# Side-chain changes in a minibinder against a Bacillota protein phosphatase 2C

The target is protein phosphatase 2C from Bacillota.

Target sequence: MIDTIGMTDIGNGRPSNQDAYLLRQKEKNGKLYLLAVVCDGMGGLKKGEIASHYIVEVLKQWFDETLFDGLETMGIDMIEQNLIDLIRRINQNLLLMSRRMEETKSMGSTLTLLFVEEHEFFVLNVGDSRTYWFDRDRKFVTTDHTLAELELRAGHLTKEQAKKDPRRHILIQCVGVTKDIRIDCYKGRLNPGMEFLLCTDGFYGLLEEEEIYQVEASKEQIKEWVQKCFQKVKRRGELDNLSCVIVKVPNKK

Starting minibinder: MLEDLDKPSRLMIYLLLQIDKHFKDFDIDDPEQQKEVLKFLKEVLKKRKDGGDDDEDEIFDFLFD

Modelled complex:
């Protein structure tokens, strides 16, 4: 089993916690399967809470009931496609319910997701929640689906300008708001000592990259590190909900 | 977690989950398919309403006014 920690906190400035997360793992036929998900719900009048929790509940049921009903024998590329199709159905169902409610704003959520089959993984991402994965040598992070990120990649902003640009909070992709969503996919292999961090912008927004990439710790130390990070961003003035999930691949020996 | 949400929110999530289980593929822009899904949800709510839960009446009114 892989060491995992999930933690969420309403934070200092929201009347409710619209974040949701999921951690599931199971061994079958000598292979380890892991699903980790973080969602940042958005929308007033509890619409964000509904969206984020609906997504994680569907994904929980998919892992517990659908994955191991034969899908696991079809290979990781088929598992990935099945999950992409499921996310598009989730998007469609949220759209249907939003249209019936006739409220000013849709039920929506970001989605960042890690799936592991033994020594292979993929990451799916919609929005500006993030998955980081790293070891001592290499560092990776998902690309935010924000207007500021679009402007950065177009060469209209420097990296420093984008960090301060108010358009860094304007999503251009999320689940439940438009019919056709862009789901980014990243793939790789697990190596000993590798770490994954899935988090909402309330977690990473007031942390420096150097603070994020520091983790070499036991499970108890990882929990303490997360608690310290939550306190740190709160002291730095973070008002948003705070959520993260950490997946730590064991070191050899 | 779901249990930390209020009852109307949990019921909405339950209805969304019922769509997932019953409808694997439909066109959101097709009015007849929309009506089929909503008719199904009305039936789901009606069965639960026979248990006498006033919170379900609120969701029914919100969805089907």
């Amino acid at each position: 089993m892989i060491d995992t920690i999930g933690m969420t906190d309403i934070g200092n400035g929201r009347p409710s916690n619209q974040d949701a997360y999921l951690l599931r793992q199971k061994e079958k036929n000598g292979k380890l399967y892991l699903l980790a998900v973080v969602c940042d719900g958005m929308g007033g009048l509890k619409k964000g809470e509904i969206a984020s929790h609906y997504i994680v509940e569907v994904l929980k049921q998919w892992f517990d009931e659908t994955l191991f009903d034969g899908l696991e024998t079809m290979g990781i590329d088929m598992i990935e496609q099945n999950l992409i199709d499921l996310i598009r159905r989730i998007n469609q169902n949220l759209l249907l319910m939003s249209r019936r409610m006739e409220e000013t704003k849709s039920m929506g959520s970001t989605l960042t997701l890690l799936f592991v089959e033994e020594h292979e993984f993929f990451v799916l991402n919609v929005g500006d929640s993030r998955t980081y994965w790293f070891d001592r040598d290499r560092k990776f992070v998902t690309t935010d689906h924000t207007l500021a990120e679009l402007e950065l990649r177009a060469g209209h902003l420097t990296k420093e300008q984008a960090k301060k640009d108010p358009r860094r909070h304007i999503l251009i992709q999320c689940v439940g708001v438009t019919k056709d969503i862009r789901i980014d996919c990243y793939k790789g292999r697990l190596n000993p000592g590798m770490e994954f961090l899935l988090c909402t912008d309330g977690f990473y927004g007031l942390l420096e990259e150097e603070e994020i990439y520091q983790v070499e710790a036991s499970k108890e130390q990882i929990k303490e590190w997360v608690q310290k990070c939550f306190q740190k961003v709160k002291r730095r003035g973070e008002l948003d909900n705070l959520s993260c999930v950490i997946v730590k691949v064991p070191n050899k020996k | 977690m779901l249990e930390d949400l209020d009852k109307p929110s949990r019921l909405m999530i339950y209805l969304l989950l019922q769509i997932d289980k019953h409808f694997k593929d439909f066109d959101i822009d097709d009015p007849e398919q929309q009506k089929e899904v909503l008719k199904f949800l009305k039936e789901v709510l009606k069965k639960r309403k026979d248990g006498g839960d006033d919170d379900e009446d609120e969701i029914f009114d919100f969805l089907f006014d």

Nothing here was tested experimentally: all structures and effects on binding are model predictions.

## The binder's loops and first helix

The first candidate, D6G/I28L, alters two binder loops. D6 forms a salt bridge with target K46, while I28 lies against target Q92, L95, L96, R99 and K179, its backbone hydrogen-bonding to Q92 and R99. The pair is predicted to be tolerated but brings no gain, so the starting design remains the current lead. G6 makes no lasting contact, and L28 keeps the packing except at K179 while losing the backbone bonds. Either these interactions are dispensable, or a new hydrogen bond from binder S9 to target E49 compensates.

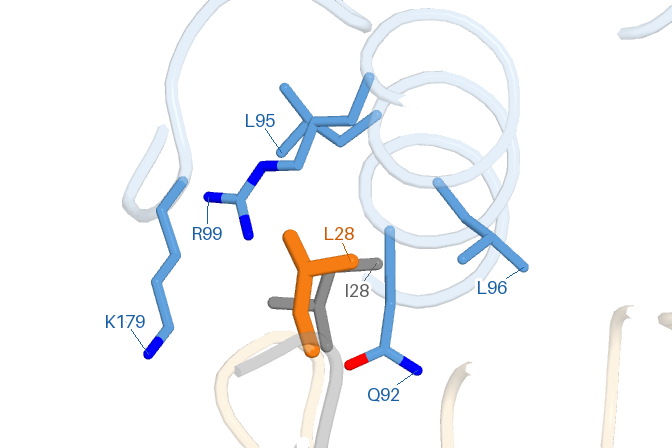
I28L beside target Q92, L95, L96, R99 and K179, with the old side chain gray, the new one orange and target residues blue. Dashes in these pictures mark polar contacts in a single prediction; a bond that most other predictions lack is treated as absent in the text.

D27G removes the binder's salt bridge from this position to target K179. The modelled interface deteriorates sharply, and no reliable binding pose emerges. Both the lost charge pair and glycine's flexibility may unsettle the loop.

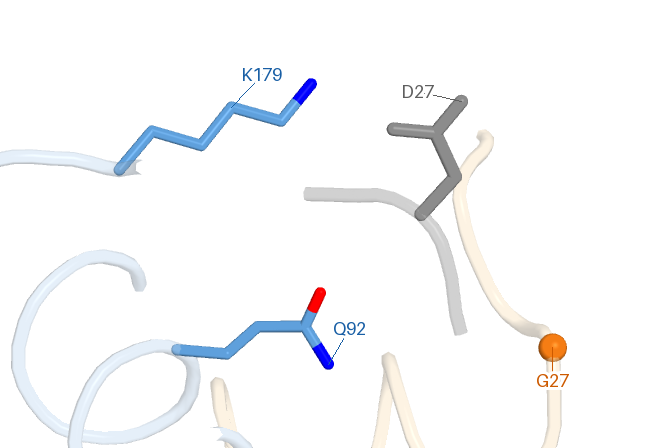
D27G, laid onto the earlier design's pose, with target Q92 and K179.

In the binder's first helix, L16W/D20N replaces a leucine resting on target Y54, N93 and M97 and an aspartate hydrogen-bonded to Y54 and N93. This candidate ranks far lower and cannot be placed on the target with confidence. Tryptophan may be too large for the site, though the asparagine could also contribute.

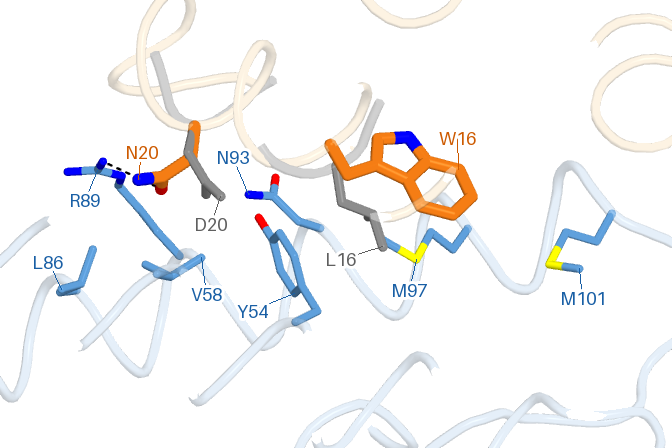
L16W/D20N among target Y54, V58, L86, R89, N93, M97 and M101.

D20Q/Q34E changes the same aspartate, along with a glutamine in the binder's second helix that touches target L96. The modelled interface improves, and this becomes the current lead. Q20 preserves the hydrogen bonds to Y54 and N93, reaches target V58 and adds a backbone-mediated bond to target R89, while E34 stays on L96. Glutamine's extra length plausibly suits this polar site, but neither change is tested alone.

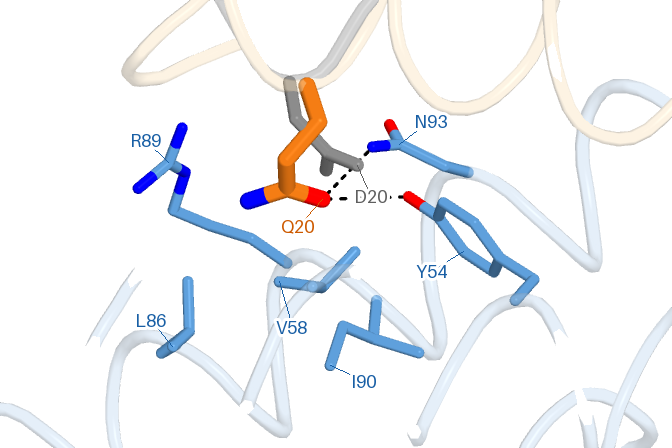
D20Q with target Y54, V58, L86, R89, I90 and N93.

## Nonpolar contacts along the binder

L2M/L5G/F26Q changes three hydrophobic binder residues: L2 lies on target H53 and E57, L5 on target E49 and H53, and F26 on target Q92, to which its backbone also bonds. The combination is predicted to diminish binding greatly. M2 retains only H53, G5 merely grazes E49, and Q26 scarcely reaches Q92 and N93. Thinner packing in both loops is the likely cause.

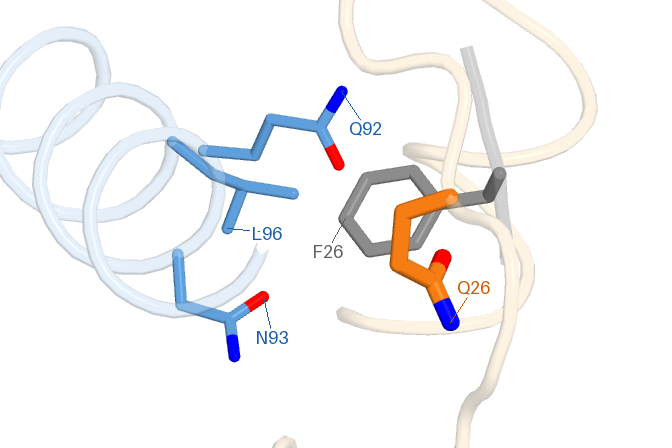
F26Q near target Q92, N93 and L96.

Binder L15 touches target M97, and I19 touches target N93 and M97; the next candidate carries L15V/I19Y. It underperforms badly in silico. V15 still meets M97, but Y19 keeps only N93, and the backbone bonds from binder Q20 to target R89 and binder F26 to target Q92 disappear. A bulky ring may displace the helix, which a new salt bridge from binder E34 to target R99 does not offset.

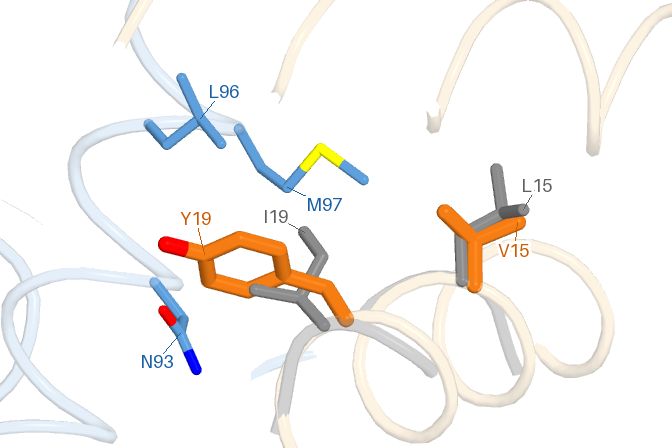
I19Y and L15V with target N93, L96 and M97.

L15D/K24Y again replaces the leucine on M97, together with a lysine whose backbone bonds to target R89 despite their like charges. The changes are predicted to be highly damaging. Y24 leans on R89 without that bond, D15 has no stable partner, and binder M12 slips from target M97 to M107. A carboxylate is probably a poor neighbour for methionine, although its share of the loss is unknown.

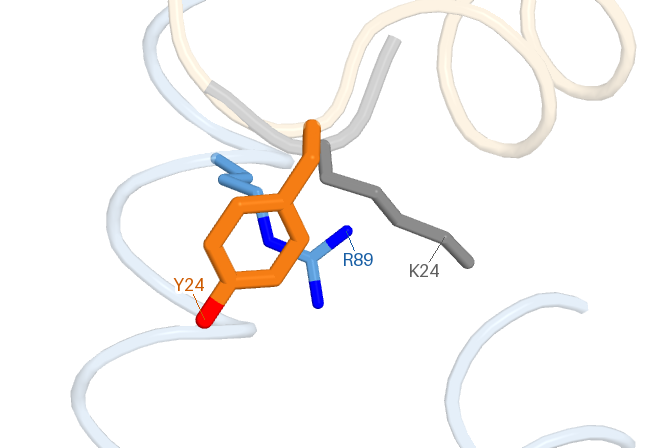
K24Y beside target R89.

M12Y/I28V/F62E spans the binder. M12 contacts target I50 and M97, I28 the target patch of Q92, L95, L96 and R99, and F62 target R100, M101 and E102. The candidate outperforms the current lead in silico and replaces it. Y12 extends its packing to M101, V28 gives up L95, and E62 keeps only M101. The tyrosine may cover the hydrophobic surface more fully, but the credit belongs to the three changes jointly.

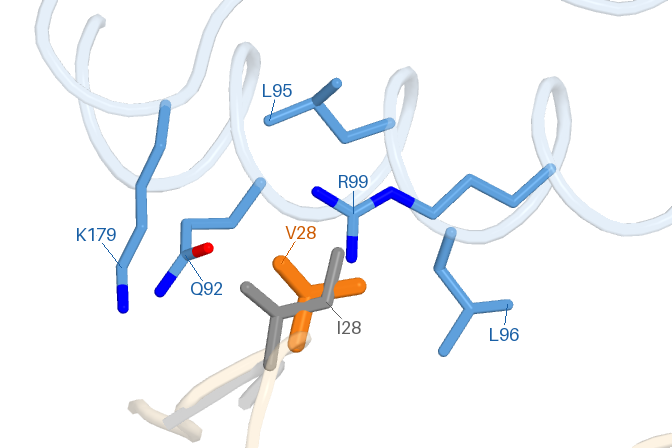
I28V against target Q92, L95, L96, R99 and K179.

## The region around target K46, E49 and I50

P8L/S9V replaces a binder proline with no persistent contact and a serine touching target I50. The ranking hardly moves, and the current lead stays. L8 remains unengaged, while V9 meets target K46, E49 and I50 as binder L5 lets go of E49.

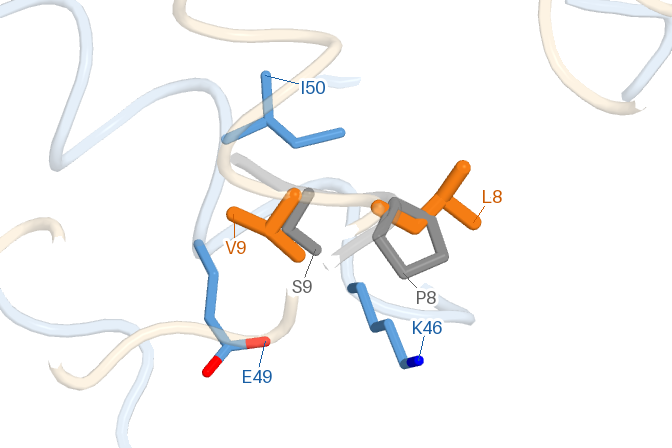
S9V and P8L near target K46, E49 and I50.

L5K/L16M/L38F exchanges three binder leucines: L5 on target E49 and H53, L16 on target Y54, N93, L94 and M97, and L38 on target R100. This candidate ranks lower. K5 only brushes target K46, M16 trades N93 for M107, and F38 adds L96. As with glycine earlier, position 5 loses its packing, suggesting that leucine is useful there, though the other changes confound the comparison.

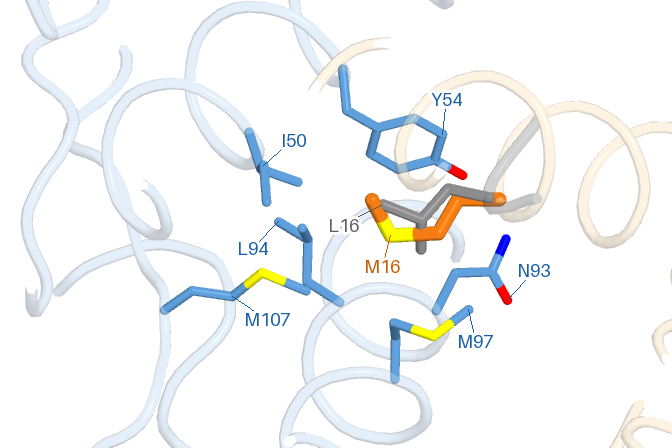
L16M with target I50, Y54, N93, L94, M97 and M107.

S9V alone replaces the serine on target I50. It is predicted to be tolerated, without advantage, and is not carried forward. Valine again gains K46 and E49 while binder L5 loses E49, so contact appears to be redistributed with little net benefit.

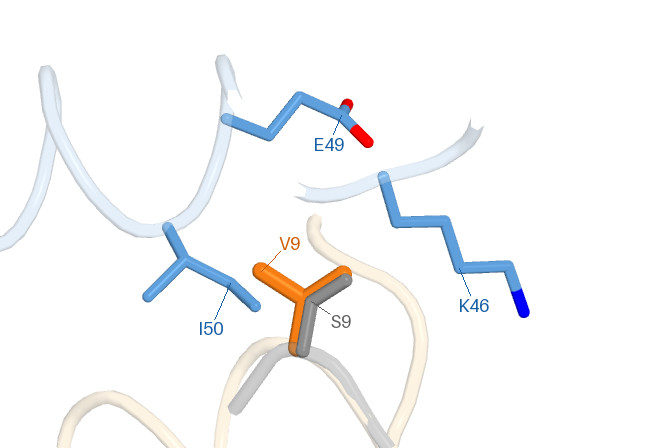
S9V beside target K46, E49 and I50.

## The region around target R89 and Q92, and the binder's third helix

K24P puts proline in place of the lysine whose backbone bonds to target R89. The modelled interface is about as good as before, leaving the current lead in place. P24 barely reaches R89, binder Q20 loses its bond to that arginine, and the backbone bond to target Q92 passes from binder F26 to V28. The loop seems able to rearrange at little cost.

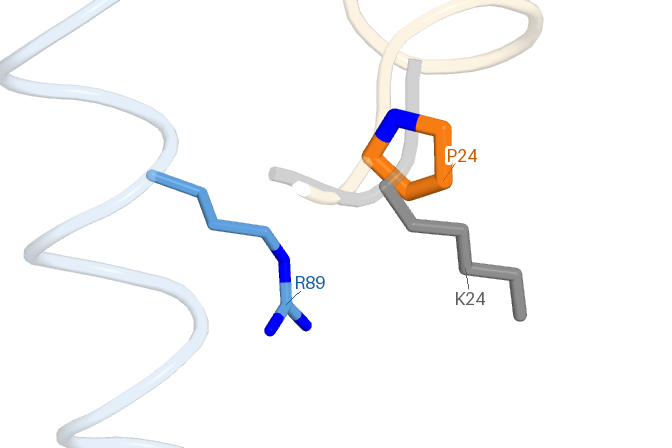
K24P next to target R89.

K24P/Q33D pairs that change with one at a binder glutamine lacking regular target contact. This candidate also ranks level and is set aside. Here P24 keeps the backbone bond to R89, binder V28 bonds through its backbone to target Q92 and R99, and D33 stays clear of the target. The lysine side chain thus appears unnecessary.

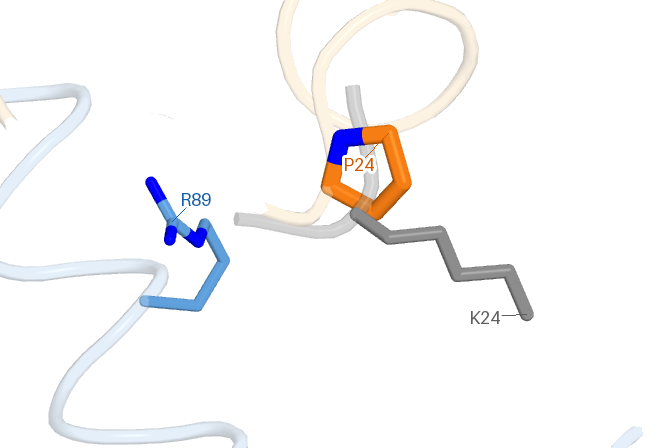
K24P with target R89.

In Q20H/F23E/V28I, the outgoing Q20 bonds to target Y54, N93 and R89 and touches V58, F23 makes a backbone bond to R89, and V28 lies on target Q92, L96 and R99. The set is predicted to diminish binding. H20 holds V58 and R89 but loses Y54 and N93, E23 hardly touches R89, and I28 exchanges Q92 for L95 and K179. The lost hydrogen bonds at position 20 offer a plausible, unisolated explanation.

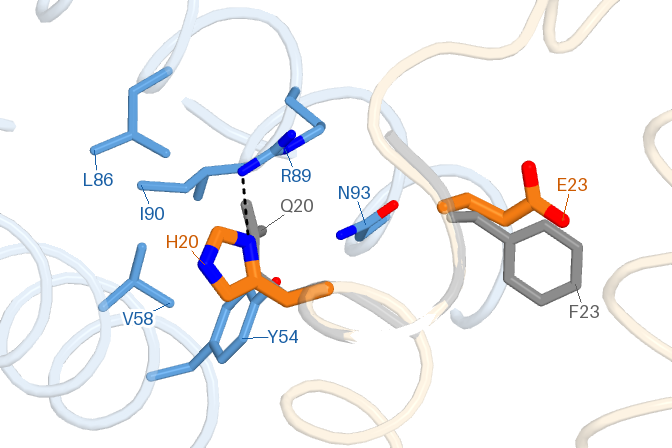
Q20H and F23E among target Y54, V58, L86, R89, I90 and N93.

E56A removes a glutamate from the binder's third helix that has no sustained target contact. It is predicted to be advantageous and becomes the current lead. A56 is equally unengaged, but elsewhere binder I13 gains target H53, L38 gains target L96 and V28 gains a backbone bond to target Q92, while E62 leaves target M101. No direct contact explains the result; alanine may stabilise the helix.

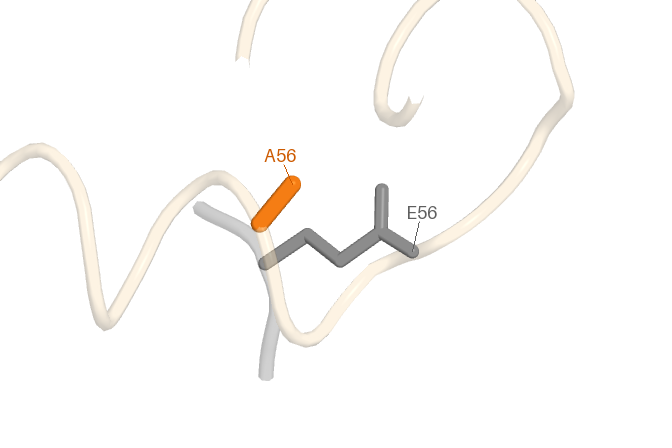
E56A, with no target residue close enough to be drawn.

F26K replaces the binder ring that rests on target Q92 and L96 and bonds to Q92 through its backbone. The modelled interface deteriorates. K26 only skims target R89 and Q92, and the salt bridge from binder D27 to target K179 breaks. Since glutamine here also lost contact, the ring probably helps position the loop, and a positive charge near R89 may add to the penalty.

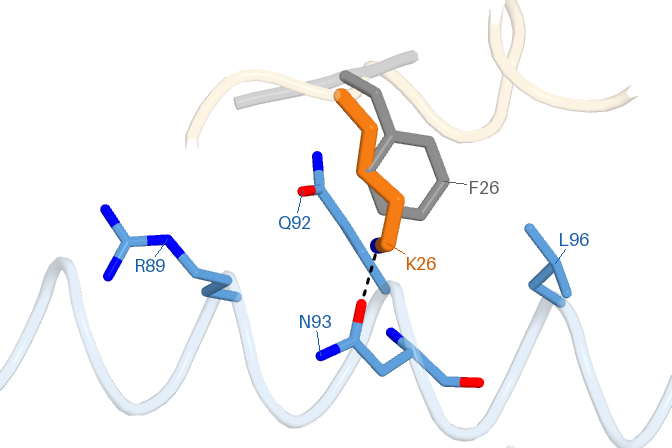
F26K near target R89, Q92, N93 and L96.

## What the target favors

The best design carries M12Y/D20Q/I28V/Q34E/E56A/F62E. It ranks far higher than the start, and its interface is predicted with confidence.

Final minibinder: MLEDLDKPSRLYIYLLLQIQKHFKDFDVDDPEQEKEVLKFLKEVLKKRKDGGDDDADEIFDELFD

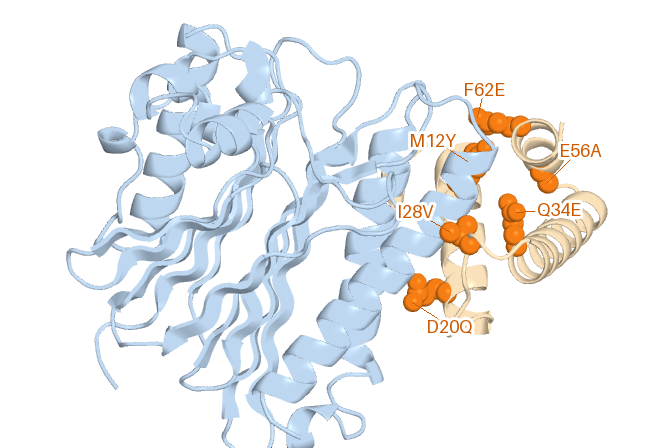
The final complex, with the target pale blue, the binder pale orange and side chains that differ from the start as orange spheres.

The predictions favor a hydrophobic first helix, with binder Y12, I13, L15, L16, L17 and I19 covering the target surface around I50, Y54, N93 and M97. At binder position 20 they favor a side chain that hydrogen-bonds to target Y54 and N93, as glutamine does. The following loop is best served by F26 and a branched nonpolar residue at 28, both on target Q92 and L96, and by D27 paired with target K179. These are supported by binder D29 pairing with target R99 and K179, L5 on target E49 and H53, and V37, L38, L41 and L63 along target L96, M97 and R100. Alanine is preferred to glutamate at binder position 56, while 6, 8, 9 and 33 accept the substitutions tried and 24 accepts proline.

The clearest changes to avoid, each modelled alone, are glycine at binder position 27 and lysine at 26. Evidence from combined changes also argues against large aromatics at 16 or 19, histidine at 20, and small or charged replacements for L5 and L15.